# Substitutions in an antibody Fv against a Sel1 repeat protein

The binder covers a mostly helical surface with a hydrophobic patch and several acidic side chains. This surface belongs to a Sel1 repeat family protein from a Hyphomicrobiales bacterium, shown as what may be a single domain.

Target: MHNLAVGASARDDGKADYALASKWYQEAASYGLADSQFNLGILSEHGLGVPTNLAEAYKWFALAAKNGDQEAAKRRELVKLEARSYRACRGRRGRQGLEG

Starting design: VH: QVQLQQSDAELVKPGASVKISCKASGYNFTRYLMHWVKQKPEQGLEWIGYIFAAIGIIKYNEKFKGKATLTADKSSSTAYMQLNSLTSEDSAVYFCKMLYGEYWGQGTTLTVSS VL: DIVMTQSQKFMSTSLGNRVSVTCKASQNLLVKYAWFQQKPGQSPKTLIYSAIIGLSGVPDRFTGSGSGTDFTLTINNVQSEDLAEYFCQQYVDPPHTFGGGTKLEIK

Computed backbone of the complex, before any changes:
């Protein structure tokens, strides 16, 4: 299941490998797999294989939390605080598509 | 309850390689970035890189590319850092730490001496 | 690389006082920075991340403030166990650079 993405990026730093890994996790997460949803939150939060997107990270952690993942609920709240700070800084430097 | 236990201090000769381990317990090892940090006496802290064990994503500080190799073994919840072609400049204390540094390993002292 | 500057290498204070450790970044960090405490002979310990978020188990007398390029770690009601070196770190862009540290002495 979510282990399939590990092989795509384990050996080197190919951007195609990260994008493939992200696609694998997105497909798995659409079927309600809390672990895959948590990992997609991490990918979005840190910009791993995808652009940093705190609104997207919030969404993935919220879905994992809805599926009973208590750690994801904590991450959801932390990302919410980060996104609030980004909105304040983005307002000073122009808009970047981040929403809170 | 969360613990990062690093391998023992190492004394090695120039040109050798060493592999430092960081065993995680008390949490889901694969869910967080594991970072590595170098500290030399009186020279402060340097970030080496991280590994995201869930999917094997690795990021290096360019200064350490070719010097350090990060790996992880999910079945034993252990992260590894191998340092190659050692010189006296590699003598330092090396730390592993979890994502936001909520937990740091105890440090591994590496001494490279001829 | 983003340069993190802690202009005060040493600070001295008395028990119960309030101290502020400052850190300046060479570019806007937004809120992606952290504060660490390192006691002699020990590994670092994270106090604050994302500018203001205190970790579980860290006394609430440690607070973080600031954003952009100027950041402050405030220690209220300084205790004898606060004898340590304090570092800031940014994690906006690799390499995730550290400040040079501020050593706090308690009289």
């Amino acid at each position: 299941m979510h282990n399939l993405a590990v092989g795509a990026s384990a050996r080197d730093d190919g951007k195609a490998d990260y994008a493939l890994a992200s696609k694998w996790y997105q497909e798995a997460a659409s079927y309600g797999l809390a672990d895959s949803q948590f990992n997609l939150g991490i990918l979005s939060e840190h910009g791993l294989g995808v652009p940093t997107n705190l609104a997207e990270a919030y969404k993935w952690f919220a879905l994992a939390a809805k599926n009973g993942d208590q750690e994801a609920a904590k991450r959801r709240e932390l990302v919410k605080l980060e996104a609030r700070s980004y909105r304040a800084c983005r307002g000073r430097r122009g808009r970047q598509g981040l929403e809170g | 309850q969360v613990q990062l236990q690093q391998s023992d201090a190492e004394l090695v000769k120039p040109g050798a390689s060493v592999k430092i381990s960081c065993k995680a317990s008390g949490y889901n090892f694969t869910r967080y970035l594991m970072h590595w940090v170098k500290q030399k006496p009186e020279q402060g802290l340097e970030w080496i890189g991280y590994i995201f064990a869930a999917i094997g994503i690795i990021k290096y500080n360019e200064k350490f590319k070719g010097k350090a190799t990060l790996t992880a073994d999910k079945s034993s919840s252990t992260a590894y850092m191998q340092l190659n072609s050692l010189t006296s400049e590699d003598s330092a204390v090396y730390f592993c730490k979890m994502l936001y540094g909520e937990y740091w390993g105890q440090g591994t002292t590496l001494t490279v001496s001829s | 690389d983003i340069v993190m500057t802690q202009s005060q290498k040493f600070m001295s204070t008395s028990l119960g006082n309030r101290v502020s450790v400052t850190c300046k970044a060479s570019q806007n960090l937004l809120v992606k920075y952290a504060w660490f405490q390192q006691k002699p002979g020990q590994s670092p310990k994270t106090l604050i991340y994302s500018a203001i978020i205190g970790l579980s188990g860290v006394p609430d007398r440690f607070t973080g403030s600031g954003s952009g390029t100027d950041f402050t770690l405030t220690i209220n009601n300084v205790q004898s166990e606060d004898l340590a070196e304090y570092f800031c770190q940014q994690y906006v862009d690799p390499p995730h650079t550290f400040g040079g540290g501020t050593k706090l002495e308690i009289k």

Every structure and effect on binding described here comes from computation rather than experiment. Numbering runs sequentially along each chain. Binder residues are marked heavy or light, and unmarked residues are the target's. Each step modifies the best design so far and is compared with it.

## Step 1: heavy F to I at position 52

Heavy F52, in CDR-H2, rests against I42 and L43. How does isoleucine fare there?

Result: It ranks lower and is dropped. The pose shifts, and isoleucine only grazes I42 and L48. Its branching near the backbone may fit this hydrophobic patch poorly.

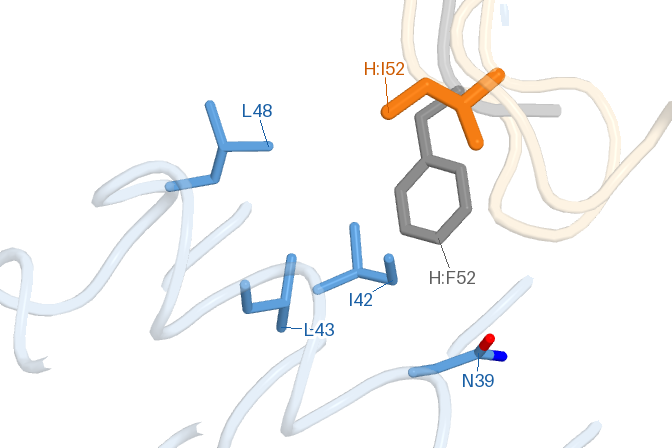
Heavy F to I at position 52 near I42, L43 and L48, with the old side chain gray, the new one orange and target residues blue. Here and below, any dashes link polar atoms that lie close in one sampled model; the description keeps to bonds found in a majority of the models.

## Step 2: heavy R to V at position 31

In CDR-H1, heavy R31 forms salt bridges with D35, D69 and E71 and touches F38. What does valine do?

Result: It is predicted to be severely damaging and is discarded. The variant cannot be placed reliably on the target, probably because a short, neutral side chain cannot engage the acidic cluster.

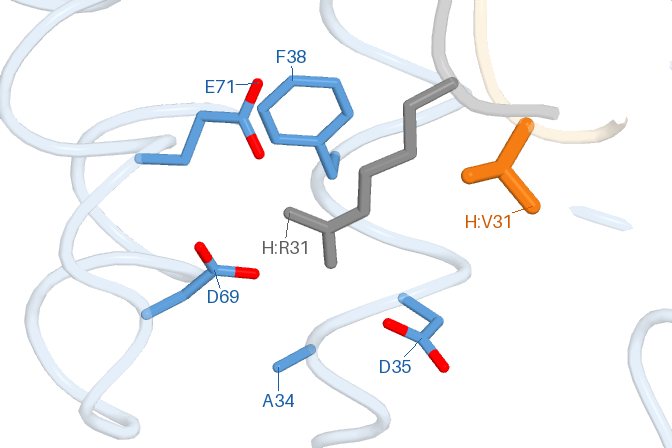
Heavy R to V at position 31, overlaid on the earlier pose near D35, D69 and E71.

## Step 3: heavy G to P at position 56

Heavy G56, in CDR-H2, has no consistent target contact. What follows from rigid proline?

Result: It is predicted to be tolerated, with no gain, so glycine stays. Proline meets A10 in a shifted pose, while contacts gained and lost elsewhere may cancel.

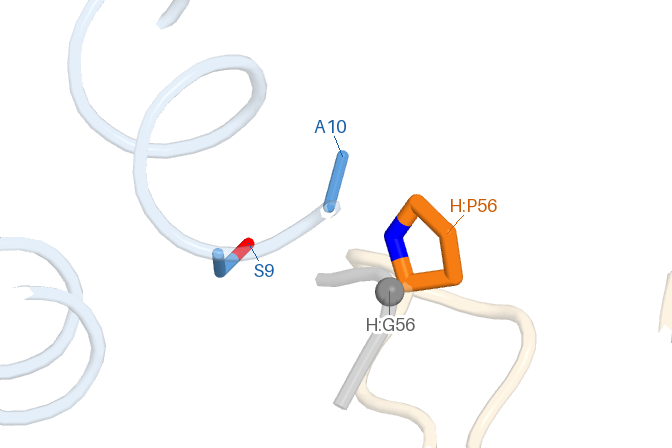
Heavy G to P at position 56, beside S9 and A10.

## Step 4: heavy I to L at position 55

Heavy I55, in CDR-H2, only brushes L43. How does its isomer compare?

Result: Leucine outperforms it in silico and is carried forward. It packs against L43, although light S50 loses its hydrogen bond to E82. Branching farther from the backbone probably improves the hydrophobic fit.

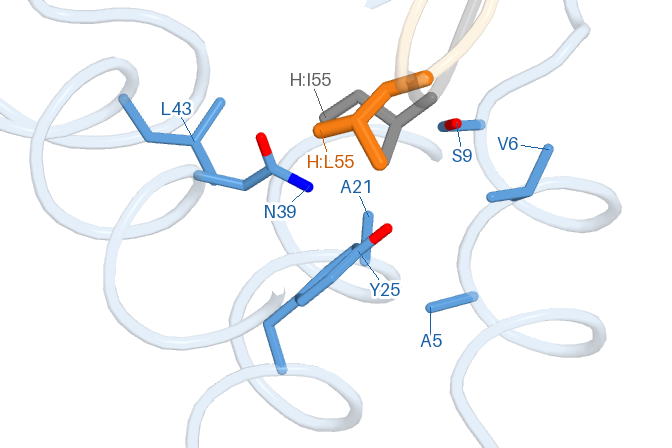
Heavy I to L at position 55, near S9, N39 and L43.

## Step 5: light I to L at position 52

Light I52, in CDR-L2, lies against S85. What does the same exchange do here?

Result: The ranking is about level, and isoleucine stays. Leucine adds contact with C89 and a backbone hydrogen bond to S85, perhaps offset by heavy Y100 losing its bond to E45.

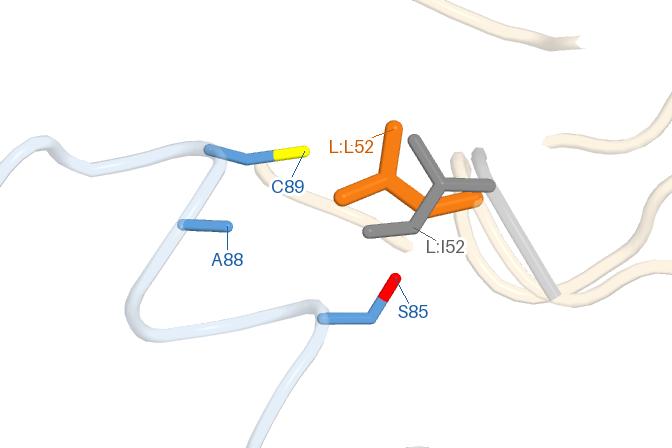
Light I to L at position 52, beside S85 and C89.

## Step 6: heavy Y to P at position 100, heavy G to L at position 101, light K to R at position 32

In CDR-H3, heavy Y100 hydrogen-bonds to E45 and E82 and touches H46, while heavy G101 has no steady contact. Light K32, in CDR-L1, touches T52. How does the combination fare?

Result: It is predicted to be advantageous, and all three substitutions are kept. Neither new heavy residue makes steady contact, but light R32 bonds to the E45 backbone and forms a salt bridge with E82. Arginine plausibly takes over the tyrosine's polar role, though no substitution is tested alone.

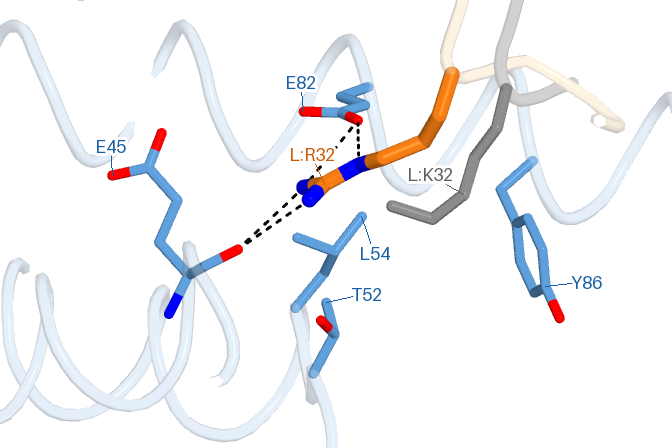
Light K to R at position 32, near E45, T52 and E82.

## Step 7: heavy G to D at position 56

Heavy G56 now skims V6 and S9. What is the effect of a negative charge?

Result: Aspartate ranks about the same and is not kept. It finds no lasting partner, which may explain the indifference.

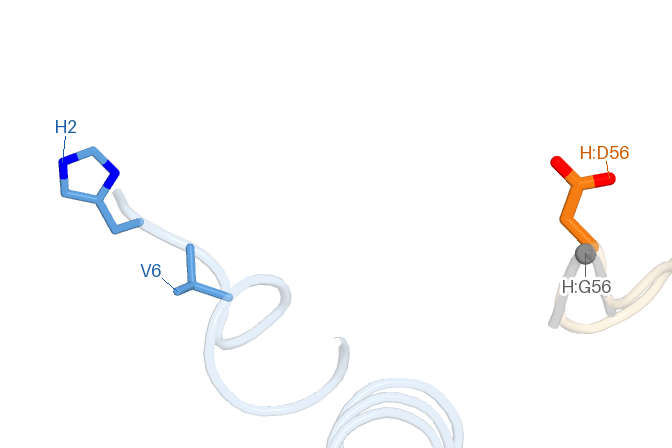
Heavy G to D at position 56, near H2 and V6.

## Step 8: light I to L at position 52

In the current design, light I52 only grazes L81. How does leucine fare in this setting?

Result: Again it is predicted to be tolerated, without displacing isoleucine. Leucine brushes S85, and light S50 regains its bond to E82. The position seems undemanding about which isomer it holds.

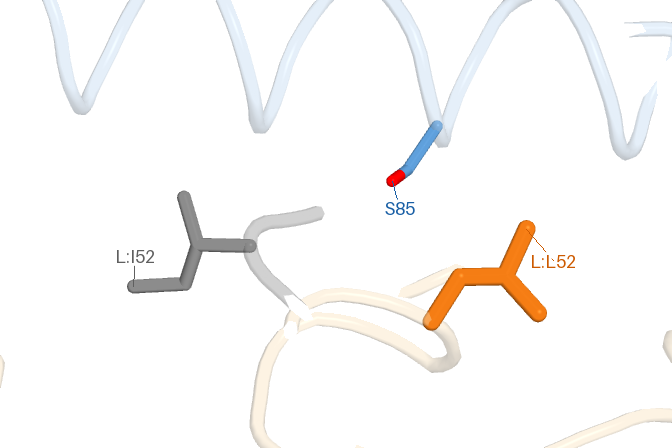
Light I to L at position 52 beside S85, with the old binder overlaid on the new pose.

## Step 9: heavy G to V at position 56

Heavy G56 still lies at the margin of V6 and S9. What does valine change?

Result: The ranking hardly moves, so glycine remains. Valine touches K23, and heavy K74 gains a salt bridge with E27, but these peripheral contacts apparently add little.

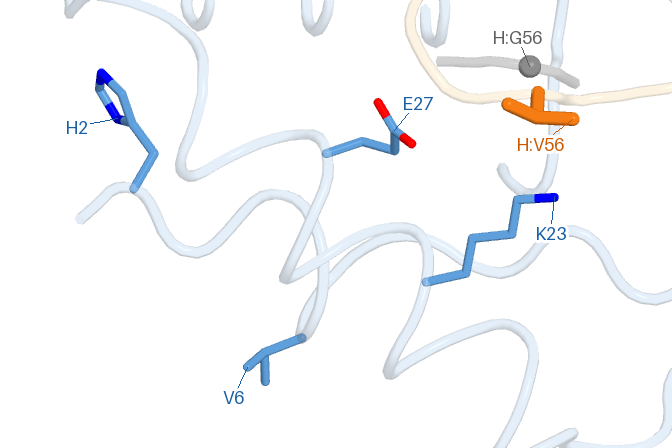
Heavy G to V at position 56, near V6, K23 and E27.

## Step 10: heavy Y to W at position 50

Heavy Y50, in CDR-H2, leans on L48. How does a larger ring system compare?

Result: Tryptophan underperforms in silico and is dropped. It reaches both Y18 and L48, but the pose shifts and heavy F52 loses L48. The extra bulk may disturb neighbouring packing.

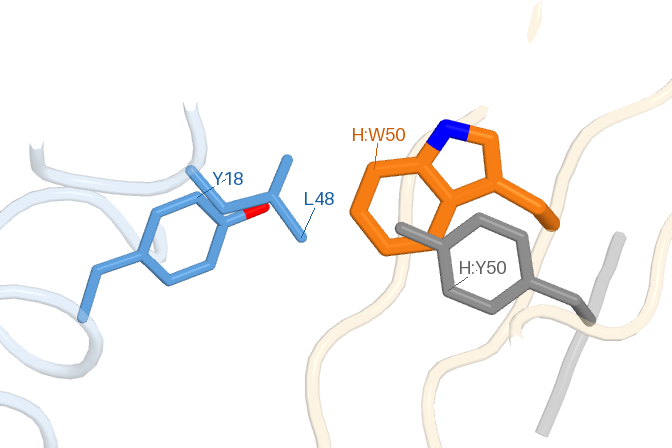
Heavy Y to W at position 50, beside Y18 and L48.

## Step 11: heavy F to L at position 52

Heavy F52 now contacts N39, I42, L43 and L48. What happens with leucine?

Result: The design ranks higher and becomes the best design so far. Leucine packs only on I42, but in the shifted pose heavy L55 also reaches I42, heavy R31 gains a backbone hydrogen bond to R75, and light L30 meets R90. Some aromatic contacts elsewhere are lost. Leucine may let the interface settle in a way that neither phenylalanine nor isoleucine does, although isoleucine was tried in an earlier design.

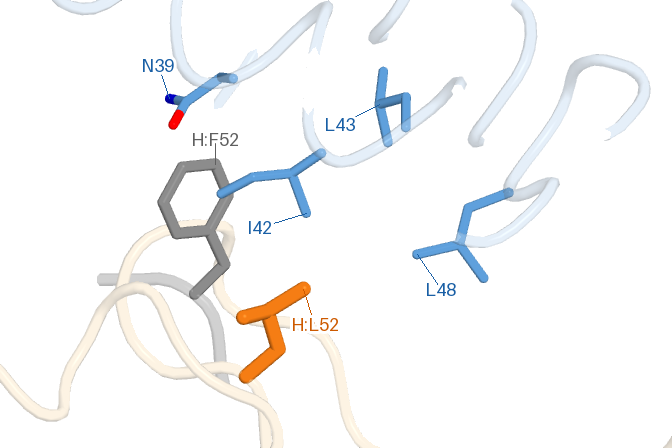
Heavy F to L at position 52, near N39, I42, L43 and L48.

## Step 12: heavy I to T at position 57, heavy K to W at position 59, light S to R at position 50

In CDR-H2, heavy I57 touches S9 and Y18, and heavy K59 touches Y18. Light S50, in CDR-L2, hydrogen-bonds to E82 and, through backbone, to S85. What do these substitutions do together?

Result: They rank far lower and are discarded. Heavy T57 hydrogen-bonds to Y18, which heavy W59 merely grazes. Light R50 forms salt bridges with E45 and E82, but light I52 and light I53 lose S85. Arginine may crowd that helix, though the blame cannot be assigned.

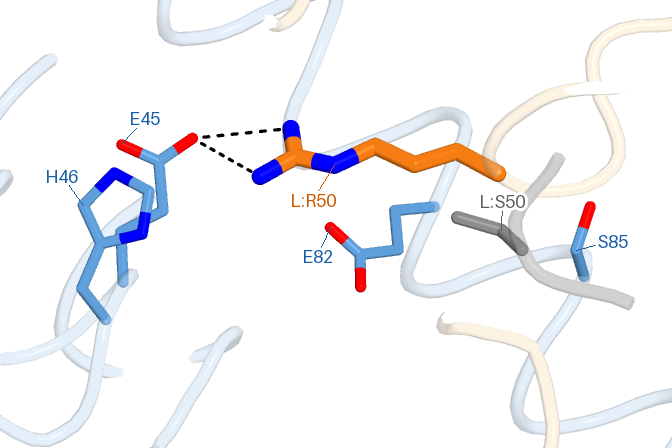
Light S to R at position 50, near E45, E82 and S85.

## Step 13: heavy G to T at position 56, heavy I to G at position 58, light V to A at position 31

Heavy G56 skims S9 and A10, and heavy I58 has no steady contact. Light V31, in CDR-L1, sits against S85, Y86 and C89. How does this set fare?

Result: It is predicted to be strongly damaging and is dropped. Both new heavy residues bond backbone to backbone with R11, but the pose shifts, heavy L55 loses N39 and I42, and light A31 has no stable contact. A rearranged CDR-H2 may be responsible.

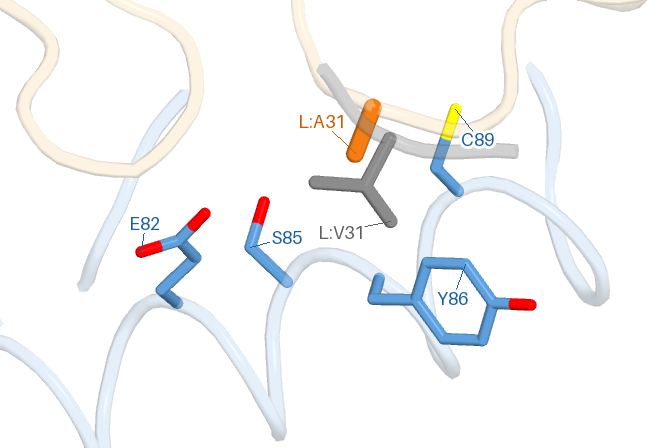
Light V to A at position 31, near S85, Y86 and C89.

## Step 14: light V to A at position 31, light A to V at position 51, light I to L at position 52

Light V31 contacts S85, Y86 and C89. In CDR-L2, light A51 brushes S85 and C89, and light I52 rests on S85. What is the joint effect?

Result: The set ranks about level and is not adopted. Light A31 keeps Y86, light V51 packs on C89, and light L52 keeps S85. The new valine may compensate for the lost one, and alanine at light position 31 is evidently not always costly.

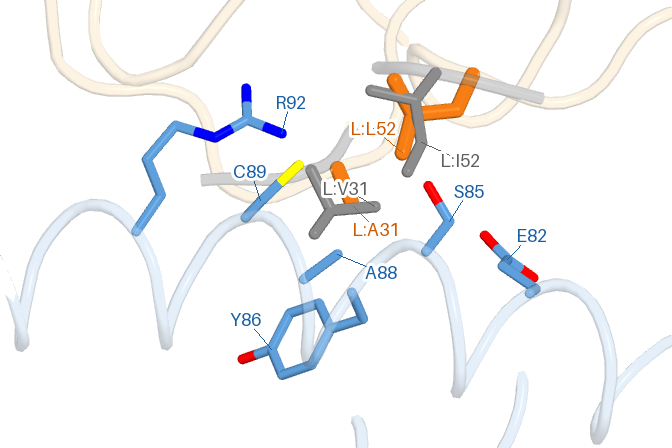
Light V to A at position 31 and light I to L at position 52, near S85, Y86 and C89.

## Step 15: heavy R to K at position 31, heavy G to Y at position 56, light L to F at position 30

Heavy R31 pairs with D35, D69 and E71, and heavy G56 skims S9 and A10. Light L30, in CDR-L1, contacts Y86, C89 and R90. How does the variant compare?

Result: It underperforms badly in silico and is discarded. Heavy Y56 meets V6 and A10, and light F30 keeps leucine's partners, but heavy K31 retains a salt bridge only with D69. Lysine probably cannot span the cluster as arginine does, though the other substitutions may contribute.

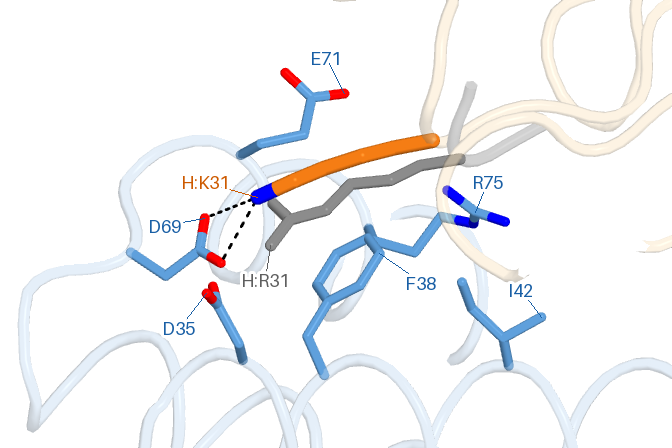
Heavy R to K at position 31, near D35, D69 and E71.

## Step 16: heavy Y to R at position 32, light L to I at position 30, light R to G at position 32

Heavy Y32, in CDR-H1, hydrogen-bonds to E71 and lies against R75. Light L30 contacts Y86, C89 and R90, while light R32 engages E45 and E82. What follows from replacing all three?

Result: The variant ranks much lower and is dropped. In a shifted pose, heavy R32 pairs with E71 but sits near the like-charged R75. Light I30 keeps only Y86, and light G32 has no steady contact. Repulsion, thinner packing and the lost E82 salt bridge could all contribute.

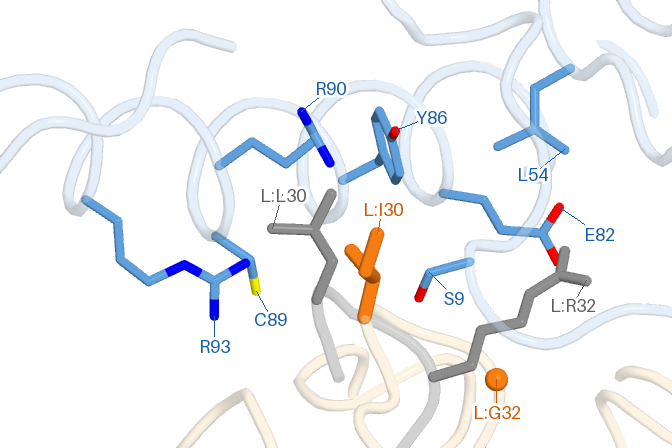
Light L to I at position 30 and light R to G at position 32, near E82, Y86, C89 and R90.

## The final design and what the target wants

The overall best is the design from step 11, which also carries the substitutions from steps 4 and 6. It ranks far higher than the start, and its interface is predicted with confidence.

Final design: VH: QVQLQQSDAELVKPGASVKISCKASGYNFTRYLMHWVKQKPEQGLEWIGYILAALGIIKYNEKFKGKATLTADKSSSTAYMQLNSLTSEDSAVYFCKMLPLEYWGQGTTLTVSS VL: DIVMTQSQKFMSTSLGNRVSVTCKASQNLLVRYAWFQQKPGQSPKTLIYSAIIGLSGVPDRFTGSGSGTDFTLTINNVQSEDLAEYFCQQYVDPPHTFGGGTKLEIK

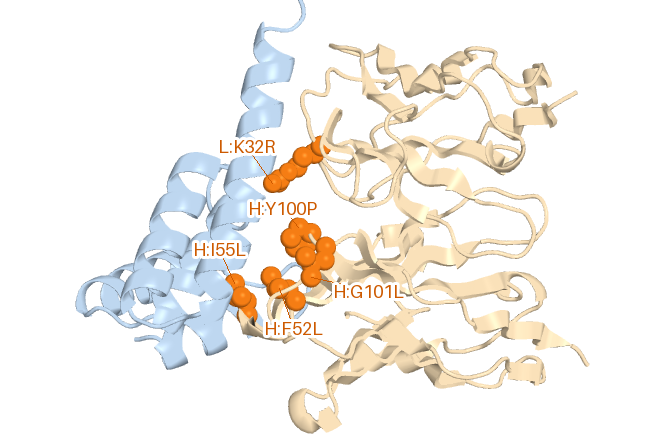
The final complex, with the target pale blue, the binder pale orange and side chains that differ from the start as orange spheres.

The predictions favor arginine at heavy position 31, facing D35, D69 and E71, and leucines at heavy positions 52 and 55 on the patch around I42 and L43. Heavy Y32 meets both E71 and R75 without adding a charge.

On grouped evidence, they also favor light R32 at E45 and E82, together with heavy P100 and heavy L101. The helix from L81 to R90 appears to suit a small polar residue at light position 50, flanked by aliphatic side chains at light positions 30, 31, 52 and 53. Heavy position 56 accepts varied single substitutions without predicted benefit.

The predictions argue against valine at heavy position 31, isoleucine at heavy position 52 and tryptophan at heavy position 50. More tentatively, they discourage lysine at heavy position 31, a positive charge beside R75 and arginine at light position 50.